# Editing a minibinder against a Bacteroidota acyltransferase

The target is an acyltransferase from Bacteroidota, or possibly one domain of it.

Target sequence: MNIYLKFSTALNILKFKKHRINFGKKLRVSGRIGIINKGCCKIGNHFICTSGTMVNAMGRNMKSFIKIAPSAKLLIGNNVGMSSSCIRCTKSIFIGNNVKIGALSIITDTDAHSLDYNLRRNPSTDFQNARSLPIVIEDDVFIGTCSIICKGVTIGARSIIGAGSVVTKSVPADEIWAGNPARFIRSLK

Starting binder: DEDYNELARELVAEFGGDEEEAKKYLIEFLKEYEEDEDSKVKVRFVKNKDGKKVLIIKLNNNALFFVIS

The predicted pose of the binder on its target:
């Protein structure tokens, strides 16, 4: 690990503490990460995150972002890796152990806006009428590059999401799903 | 790149602009991070010839330079 990675991790540890993120041992966060935490965030041991131009070719120049709304809870287990990816937590997101989140992925537990066009016209009614539903990503899941995980989805343990997928429905354990919307491809057993 | 200059500026701001405290933190972190007690760490805040403030970090045979002013 080079001096650049060590230096950026030292600075990002201060940023995580400033934003009240509880984290475990051996945090390694490279580059300039974006954080907005108005809720609760807890991360286990050995979290590895890359952000921005000088760190990961697959992420290109994209930064990683973690945004946590008031009263929302983001829980991340041990040995989780993510690159140039966005987590938007408005209700709750649970990520288990040994999860790999491929570059340029989005995990969002909210529609962010109302499905009713009349309510969308008015900021006072738009967001409060947006649907938000918990996300659960179980242990050993691999999320391919450029994937979107939508509200209310549970991805079962050891399953794989193919690159470029939009996951709108829960995925059973030990399966490969891909596409937009993601569909079953095959079993891993 | 400029993102890393901004990150270095944010570090100094976390210590209220106290460069000596920021330097102490960086030295301690870099020495402990590799679990190598013989690691040679030097951290300096200097002005370059253009009058800009620069943070210099040396770890063994490697060095980084960040413009923070």
């Amino acid at each position: 690990m080079n001096i650049y990675l060590k230096f950026s991790t030292a600075l990002n540890i201060l940023k995580f503490k400033k934003h009240r993120i509880n984290f475990g041992k051996k945090l390694r966060v490279s580059g300039r990460i974006g954080i907005i935490n108005k809720g609760c965030c807890k991360i286990g041991n050995h979290f590895i995150c890359t952000s921005g131009t000088m760190v990961n070719a697959m992420g290109r120049n994209m930064k990683s972002f973690i945004k946590i709304a008031p009263s929302a809870k983001l829980l991340i287990g041990n040995n989780v890796g993510m690159s140039s990816s966005c987590i938007r937590c408005t209700k709750s997101i649970f990520i288990g152990n040994n999860v790999k989140i491929g570059a340029l992925s989005i995990i969002t537990d909210t529609d962010a806006h109302s499905l009713d066009y009349n309510l969308r016209r008015n900021p006072s009614t738009d967001f409060q009428n947006a649907r938000s539903l918990p996300i659960v990503i179980e242990d050993d899941v691999f999320i391919g590059t450029c994937s979107i995980i939508c509200k209310g989805v549970t991805i079962g343990a050891r399953s794989i999401i193919g690159a470029g997928s939009v996951v709108t429905k829960s995925v059973p354990a030990d399966e490969i799903w891909a596409g937009n919307p993601a569909r079953f491809i095959r079993s891993l057993k | 790149d400029e993102d890393y200059n901004e990150l270095a500026r944010e570090l100094v701001a976390e210590f209220g602009g106290d460069e000596e405290e920021a330097k102490k933190y960086l030295i301690e972190f870099l020495k402990e991070y590799e679990e190598d007690e013989d690691s040679k760490v030097k951290v300096r805040f200097v002005k370059n010839k253009d009058g800009k403030k620069v943070l210099i970090i040396k770890l063994n045979n490697n060095a980084l330079f960040f413009v923070i002013s």

Every structure here, and every verdict on whether an edit helps or harms binding, is computed rather than measured.

## 1. D3Q and L30D

What verdict describes the predicted binding consequence of D3Q with L30D? Decline. In the starting binder, D3 in helix 1 touches target R32 and forms a salt bridge with target K63, while L30 in helix 2 rests against target K6. The mutant cannot be placed reliably, and neither edit can be blamed alone. The starting binder remains the parent sequence.

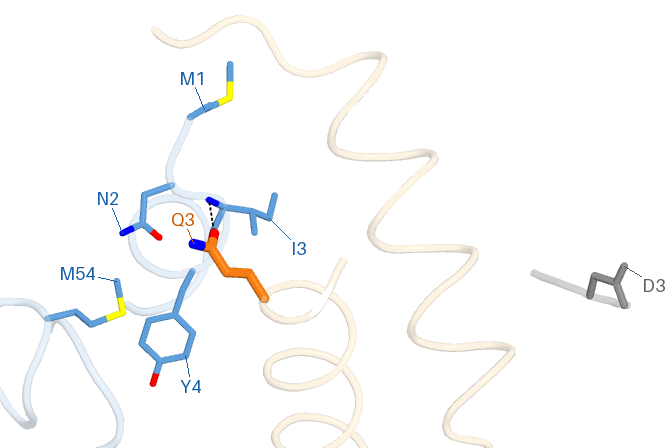
D3Q with the old binder laid onto the new pose, showing the old side chain in gray, the new in orange, and target residues including I3 and Y4 in blue. Dashes in these pictures mark polar contacts in a single prediction; the text goes by what most predictions agree on, which may be fewer bonds.

## 2. Y4Q and N62S

Hypothetically, would Y4Q with N62S make binding worse or better? Better, by prediction. In helix 1, glutamine keeps the tyrosine's contact with target Y4. In strand 3, serine settles against target I3, which asparagine only grazes. The smaller residue may fit more closely, though either edit could be responsible. Both carry forward.

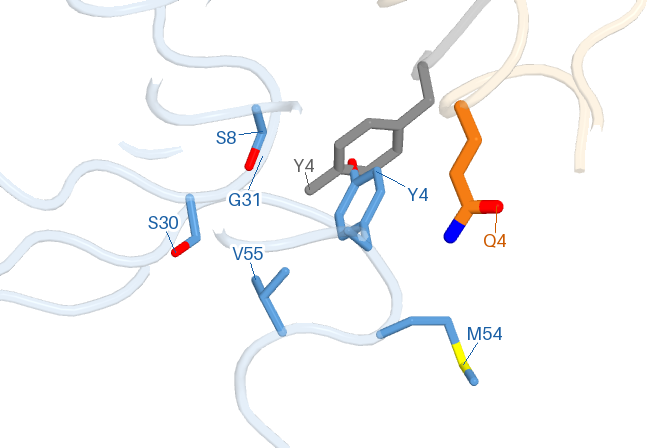
Y4Q with target residues including Y4 and S8.

## 3. L30F

How would binding shift if the binder took on L30F? It is predicted to strengthen. Leucine touches target K6, whereas phenylalanine also reaches target I3 and F7. The ring plausibly covers more of this largely nonpolar helix face. L30F joins the parent sequence.

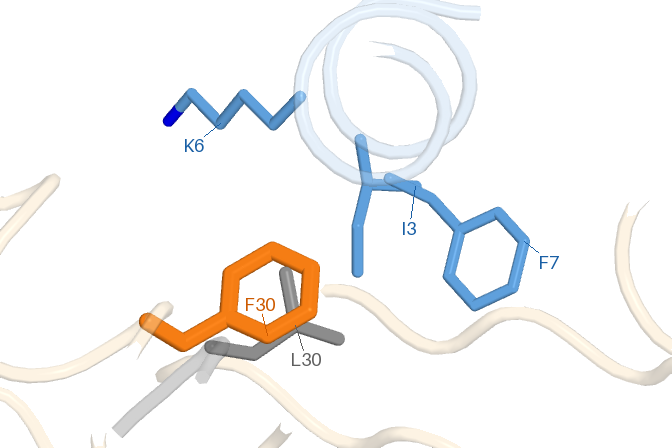
L30F with target I3, K6 and F7.

## 4. E10N

Would E10N be a step backward? Yes, modelled binding worsens. This helix 1 position still touches target L11, but neutral asparagine loses the salt bridge to target R32, a likely cause of the decline. The binder keeps E10.

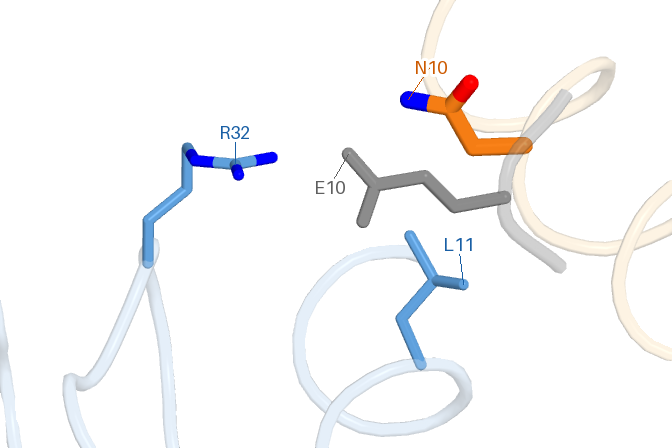
E10N with target L11 and R32.

## 5. F30V

What is the computed effect of F30V on binding? Decline, and a large one. Phenylalanine lies against target I3, K6 and F7, while valine scarcely reaches K6, and the binder shifts position. Valine is probably too short to replace the ring, so F30 stays.

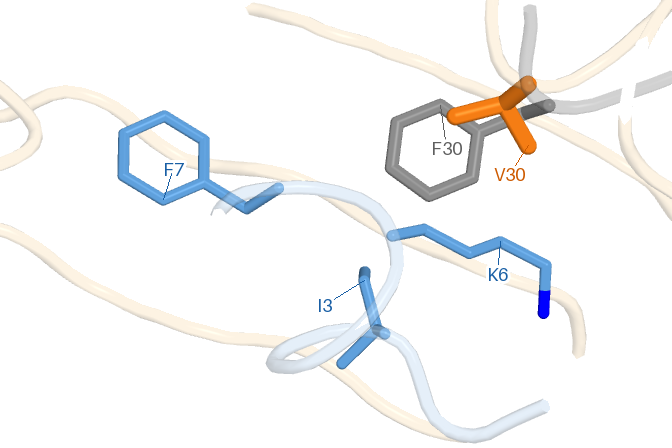
F30V with target I3, K6 and F7.

## 6. F29W and Y33E

Would F29W with Y33E make this a worse binder or a better one? Much worse, the prediction says. In helix 2, W29 keeps the contacts with target T9, A10 and I13 and hydrogen-bonds to the backbone of target K6. E33 trades tyrosine's packing against target K6, T9 and R28 for a salt bridge with R28. The new polar contacts may not repay the lost packing. Both edits are dropped.

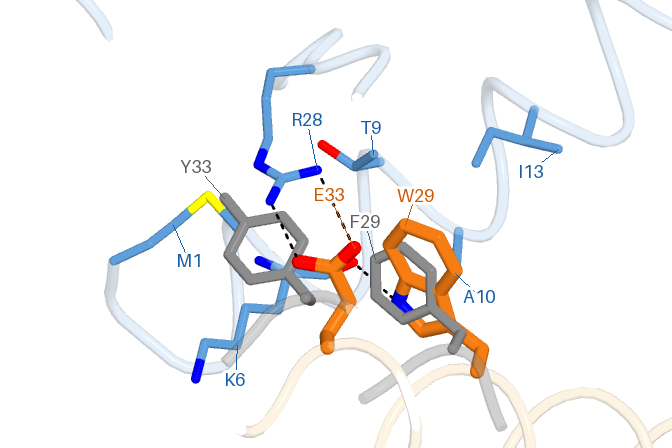
F29W and Y33E with target residues including K6, T9, I13 and R28.

## 7. E14W

How would binding respond to E14W? It is expected to weaken sharply. In helix 1, glutamate touches target L14 and pairs with the charge of target K18. Tryptophan touches both but forms no salt bridge, and binder D3 and E6 lose polar bonds to target R32. The bulky ring may disturb how the helix sits. The parent sequence is unchanged.

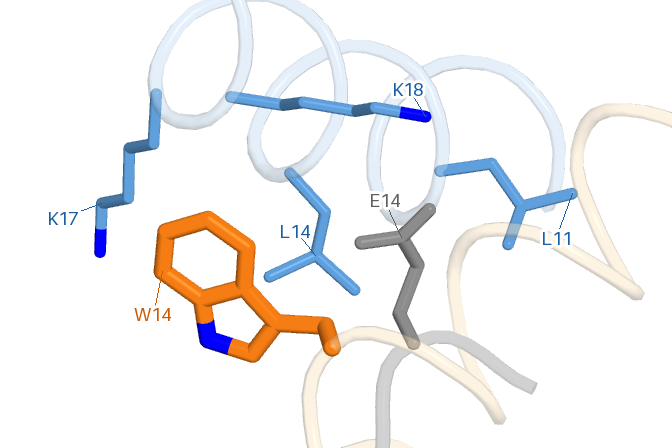
E14W with target L11, L14, K17 and K18.

## 8. L7A and E34R

Would L7A with E34R set the binder back? No, it is a predicted step forward. In helix 1, L7 touches target Y4, L11 and R32, whereas alanine meets target F7. In a binder loop, R34 gives up glutamate's salt bridge to target K6 and finds no lasting partner. These contacts do not readily explain the gain. Both edits are kept.

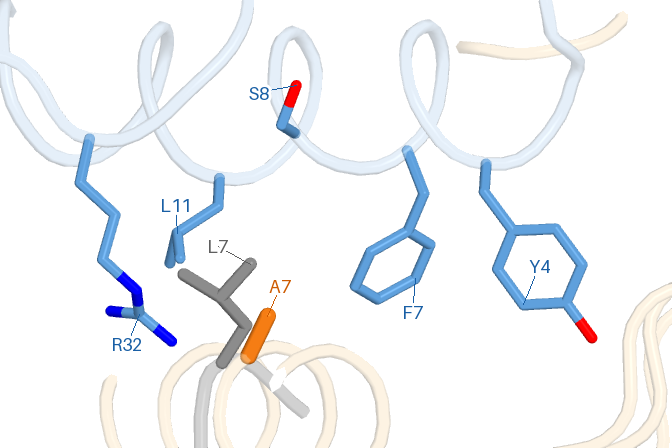
L7A with target Y4, F7, S8, L11 and R32.

## 9. D3N and F15L

Which word sums up modelled binding after D3N with F15L? Decline. Binder D3 holds target R32 through a salt bridge and a backbone hydrogen bond, while asparagine hardly touches it. Further along helix 1, L15 preserves phenylalanine's contact with target L14. The lost charge is a plausible cause, although the smaller residue at 15 may also matter. Neither edit is kept.

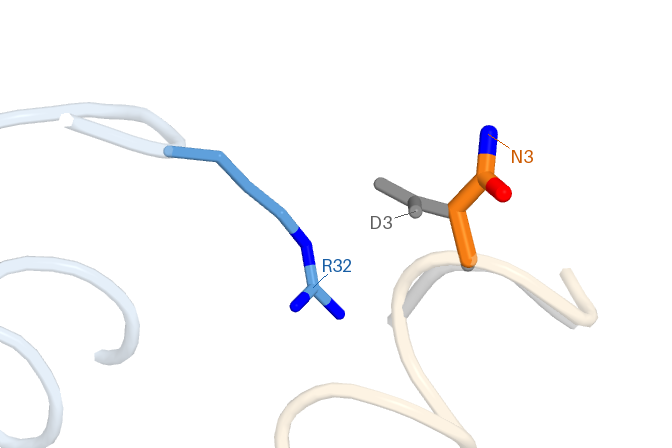
D3N with target R32.

## 10. A8F and Y25V

Hypothetically, would binding be worse or better with A8F and Y25V? Far worse, as computed. In the parent sequence, A8 in helix 1 touches target F7, and Y25 in helix 2 lies against target A10 and L14, hydrogen-bonding to the A10 backbone. The mutant has no dependable placement, so crowding at 8 and lost contacts at 25 are only possibilities. Both edits are discarded.

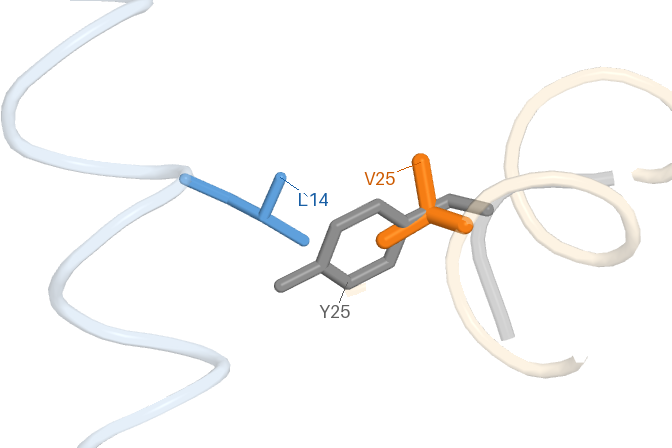
Y25V with target L14, the old binder laid onto the new pose.

## 11. F30M and L55F

How would binding shift with F30M and L55F? It is predicted to weaken greatly. Binder F30 rests on target F7, whereas methionine touches target K6 instead. Position 55 in strand 2 meets target F7 before and after, but binder A8 and L11 lose nonpolar contacts. The pair may upset the packing around F7, and neither carries forward.

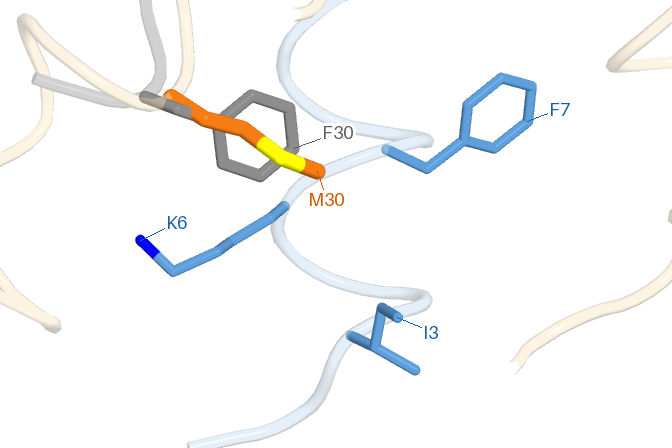
F30M with target I3, K6 and F7.

## 12. F30I

Would F30I be a step backward? Yes, computed binding worsens greatly. The parent's ring sits against target F7, while the mutant finds no convincing arrangement on the target. Isoleucine is also hydrophobic, which suggests that shape and reach matter here. F30 stays.

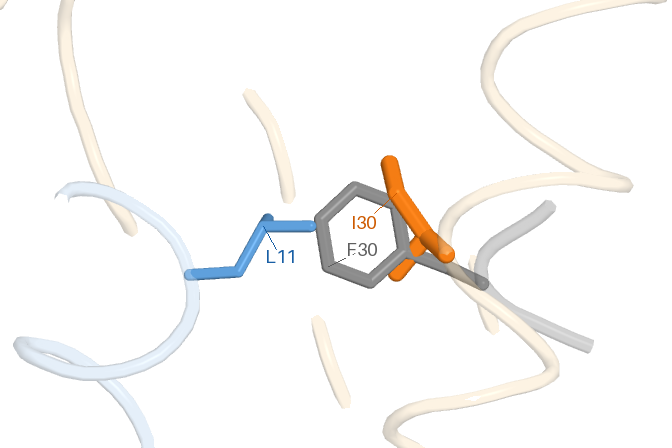
F30I with target L11, the old binder laid onto the new pose.

## 13. Q4F and E10D

What are Q4F and E10D predicted to bring to binding? Decline, a steep one. Binder F4 keeps the contact with target Y4 and adds target L5. D10, though shorter than glutamate, still touches target L11 and forms the salt bridge with target R32. The contacts leave this loss unexplained, and the parent sequence stands.

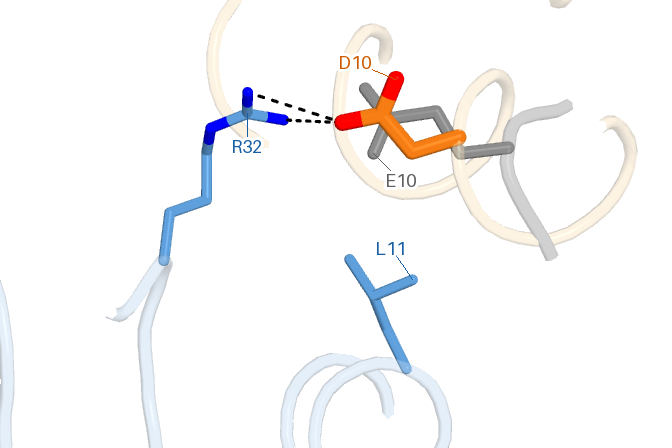
E10D with target L11 and R32.

## 14. S62Y

Would S62Y make binding worse or better? Much worse, by prediction. Binder S62 only brushes target I3 in the parent sequence, and the mutant's position on the target is uncertain. Tyrosine may be too large for this spot in strand 3. Serine is retained.

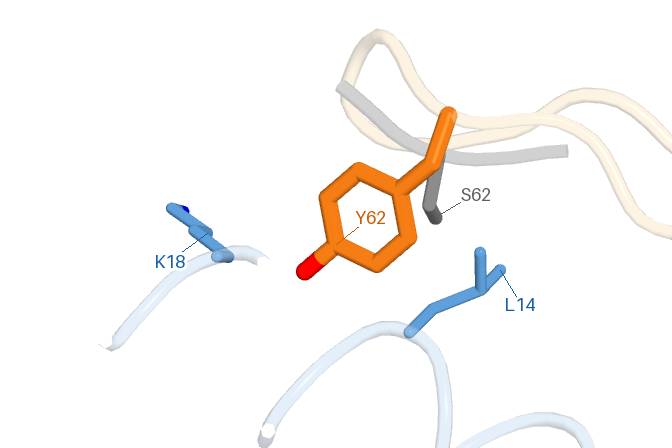
S62Y with target L14 and K18, the old binder laid onto the new pose.

## 15. E14L

How would binding change if the binder took on E14L? It is expected to strengthen. Leucine keeps the contact with target L14 and replaces the salt bridge to target K18 with packing, while binder E10 gains a salt bridge to target K15. The charge at 14 thus seems dispensable, pointing to size or shape as tryptophan's problem. E14L enters the parent sequence.

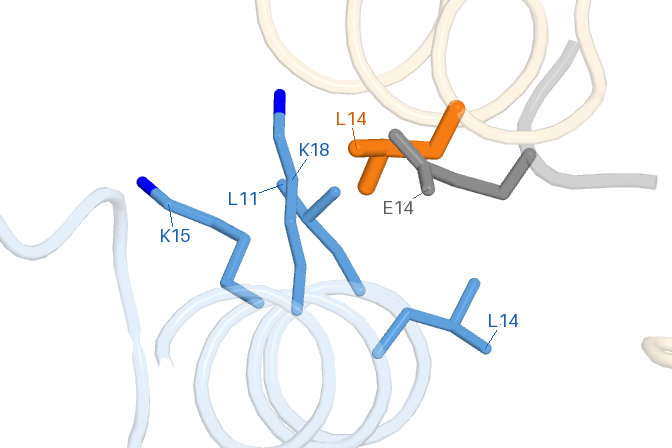
E14L with target L11, L14, K15 and K18.

## 16. F30M

Would F30M alone set the binder back? Yes, modelled binding worsens. Methionine retains the ring's contacts with target K6 and F7 but misses target I3. A flexible chain probably fills this space less well than a flat ring. The binder keeps F30.

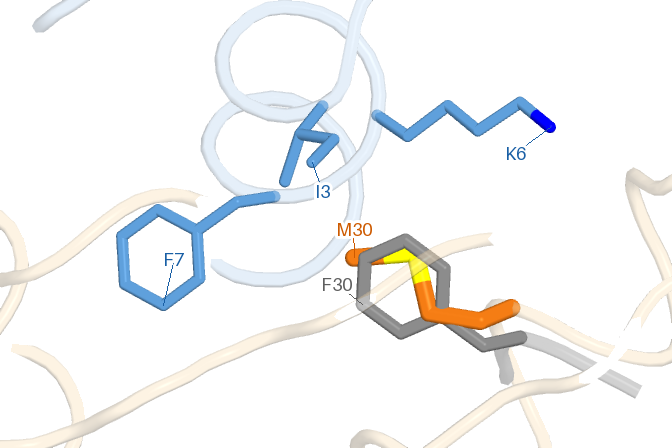
F30M with target I3, K6 and F7.

## 17. D36E and L59Y

What verdict describes the predicted binding consequence of D36E with L59Y? Improvement. Loop position 36 has no stable target contact in either form. In strand 2, tyrosine keeps leucine's contact with target I3 and adds target K6, while binder Y33 gains contacts with target I13 and K26. L59Y looks the likelier contributor, but no mutant isolates it. Both edits are kept.

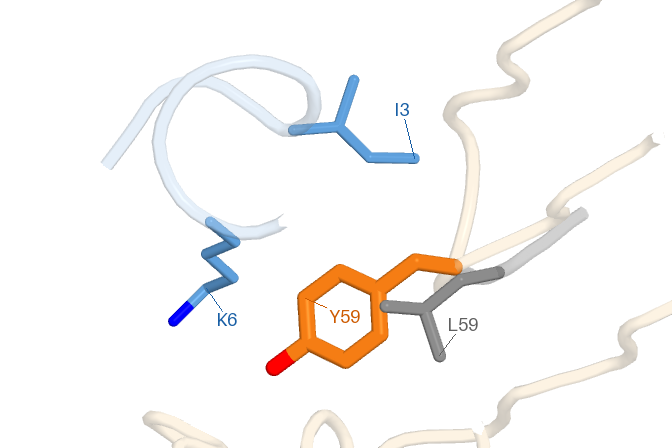
L59Y with target I3 and K6.

## What does this target want from a binder?

The best design carries Y4Q, L7A, E14L, L30F, E34R, D36E, L59Y and N62S, and is predicted to bind far better than the starting binder.

Final sequence: DEDQNEAARELVALFGGDEEEAKKYLIEFFKEYREEEDSKVKVRFVKNKDGKKVLIIKYNNSALFFVIS

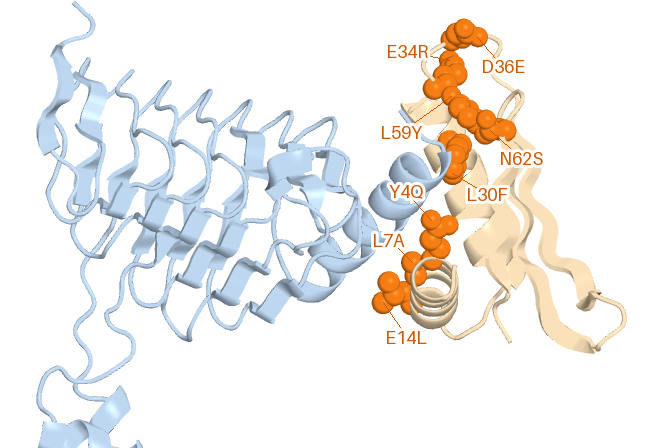
The final complex, with the target pale blue, the binder pale orange and side chains that differ from the start as orange spheres.

The predictions favor nonpolar cover for the target helix face bearing I3, F7, A10, L11 and L14. The clearest preference is phenylalanine at binder position 30, which beats leucine and methionine and far outdoes valine and isoleucine. Binder A8, L11, F15, Y25, L26, F29, Y33, I57, L64 and F66 supply much of the remaining packing, though none is tested alone.

Around that core, the predictions favor leucine at binder position 14 and acidic residues facing target R32: glutamate at 10 and, less certainly, aspartate at 3. Binder Q4, A7, Y59 and S62 also suit the modelled interface, but each arrives with a second edit.

They disfavor removing the ring at 30, neutralizing the acids near target R32, and placing bulky aromatics at 14 or 62.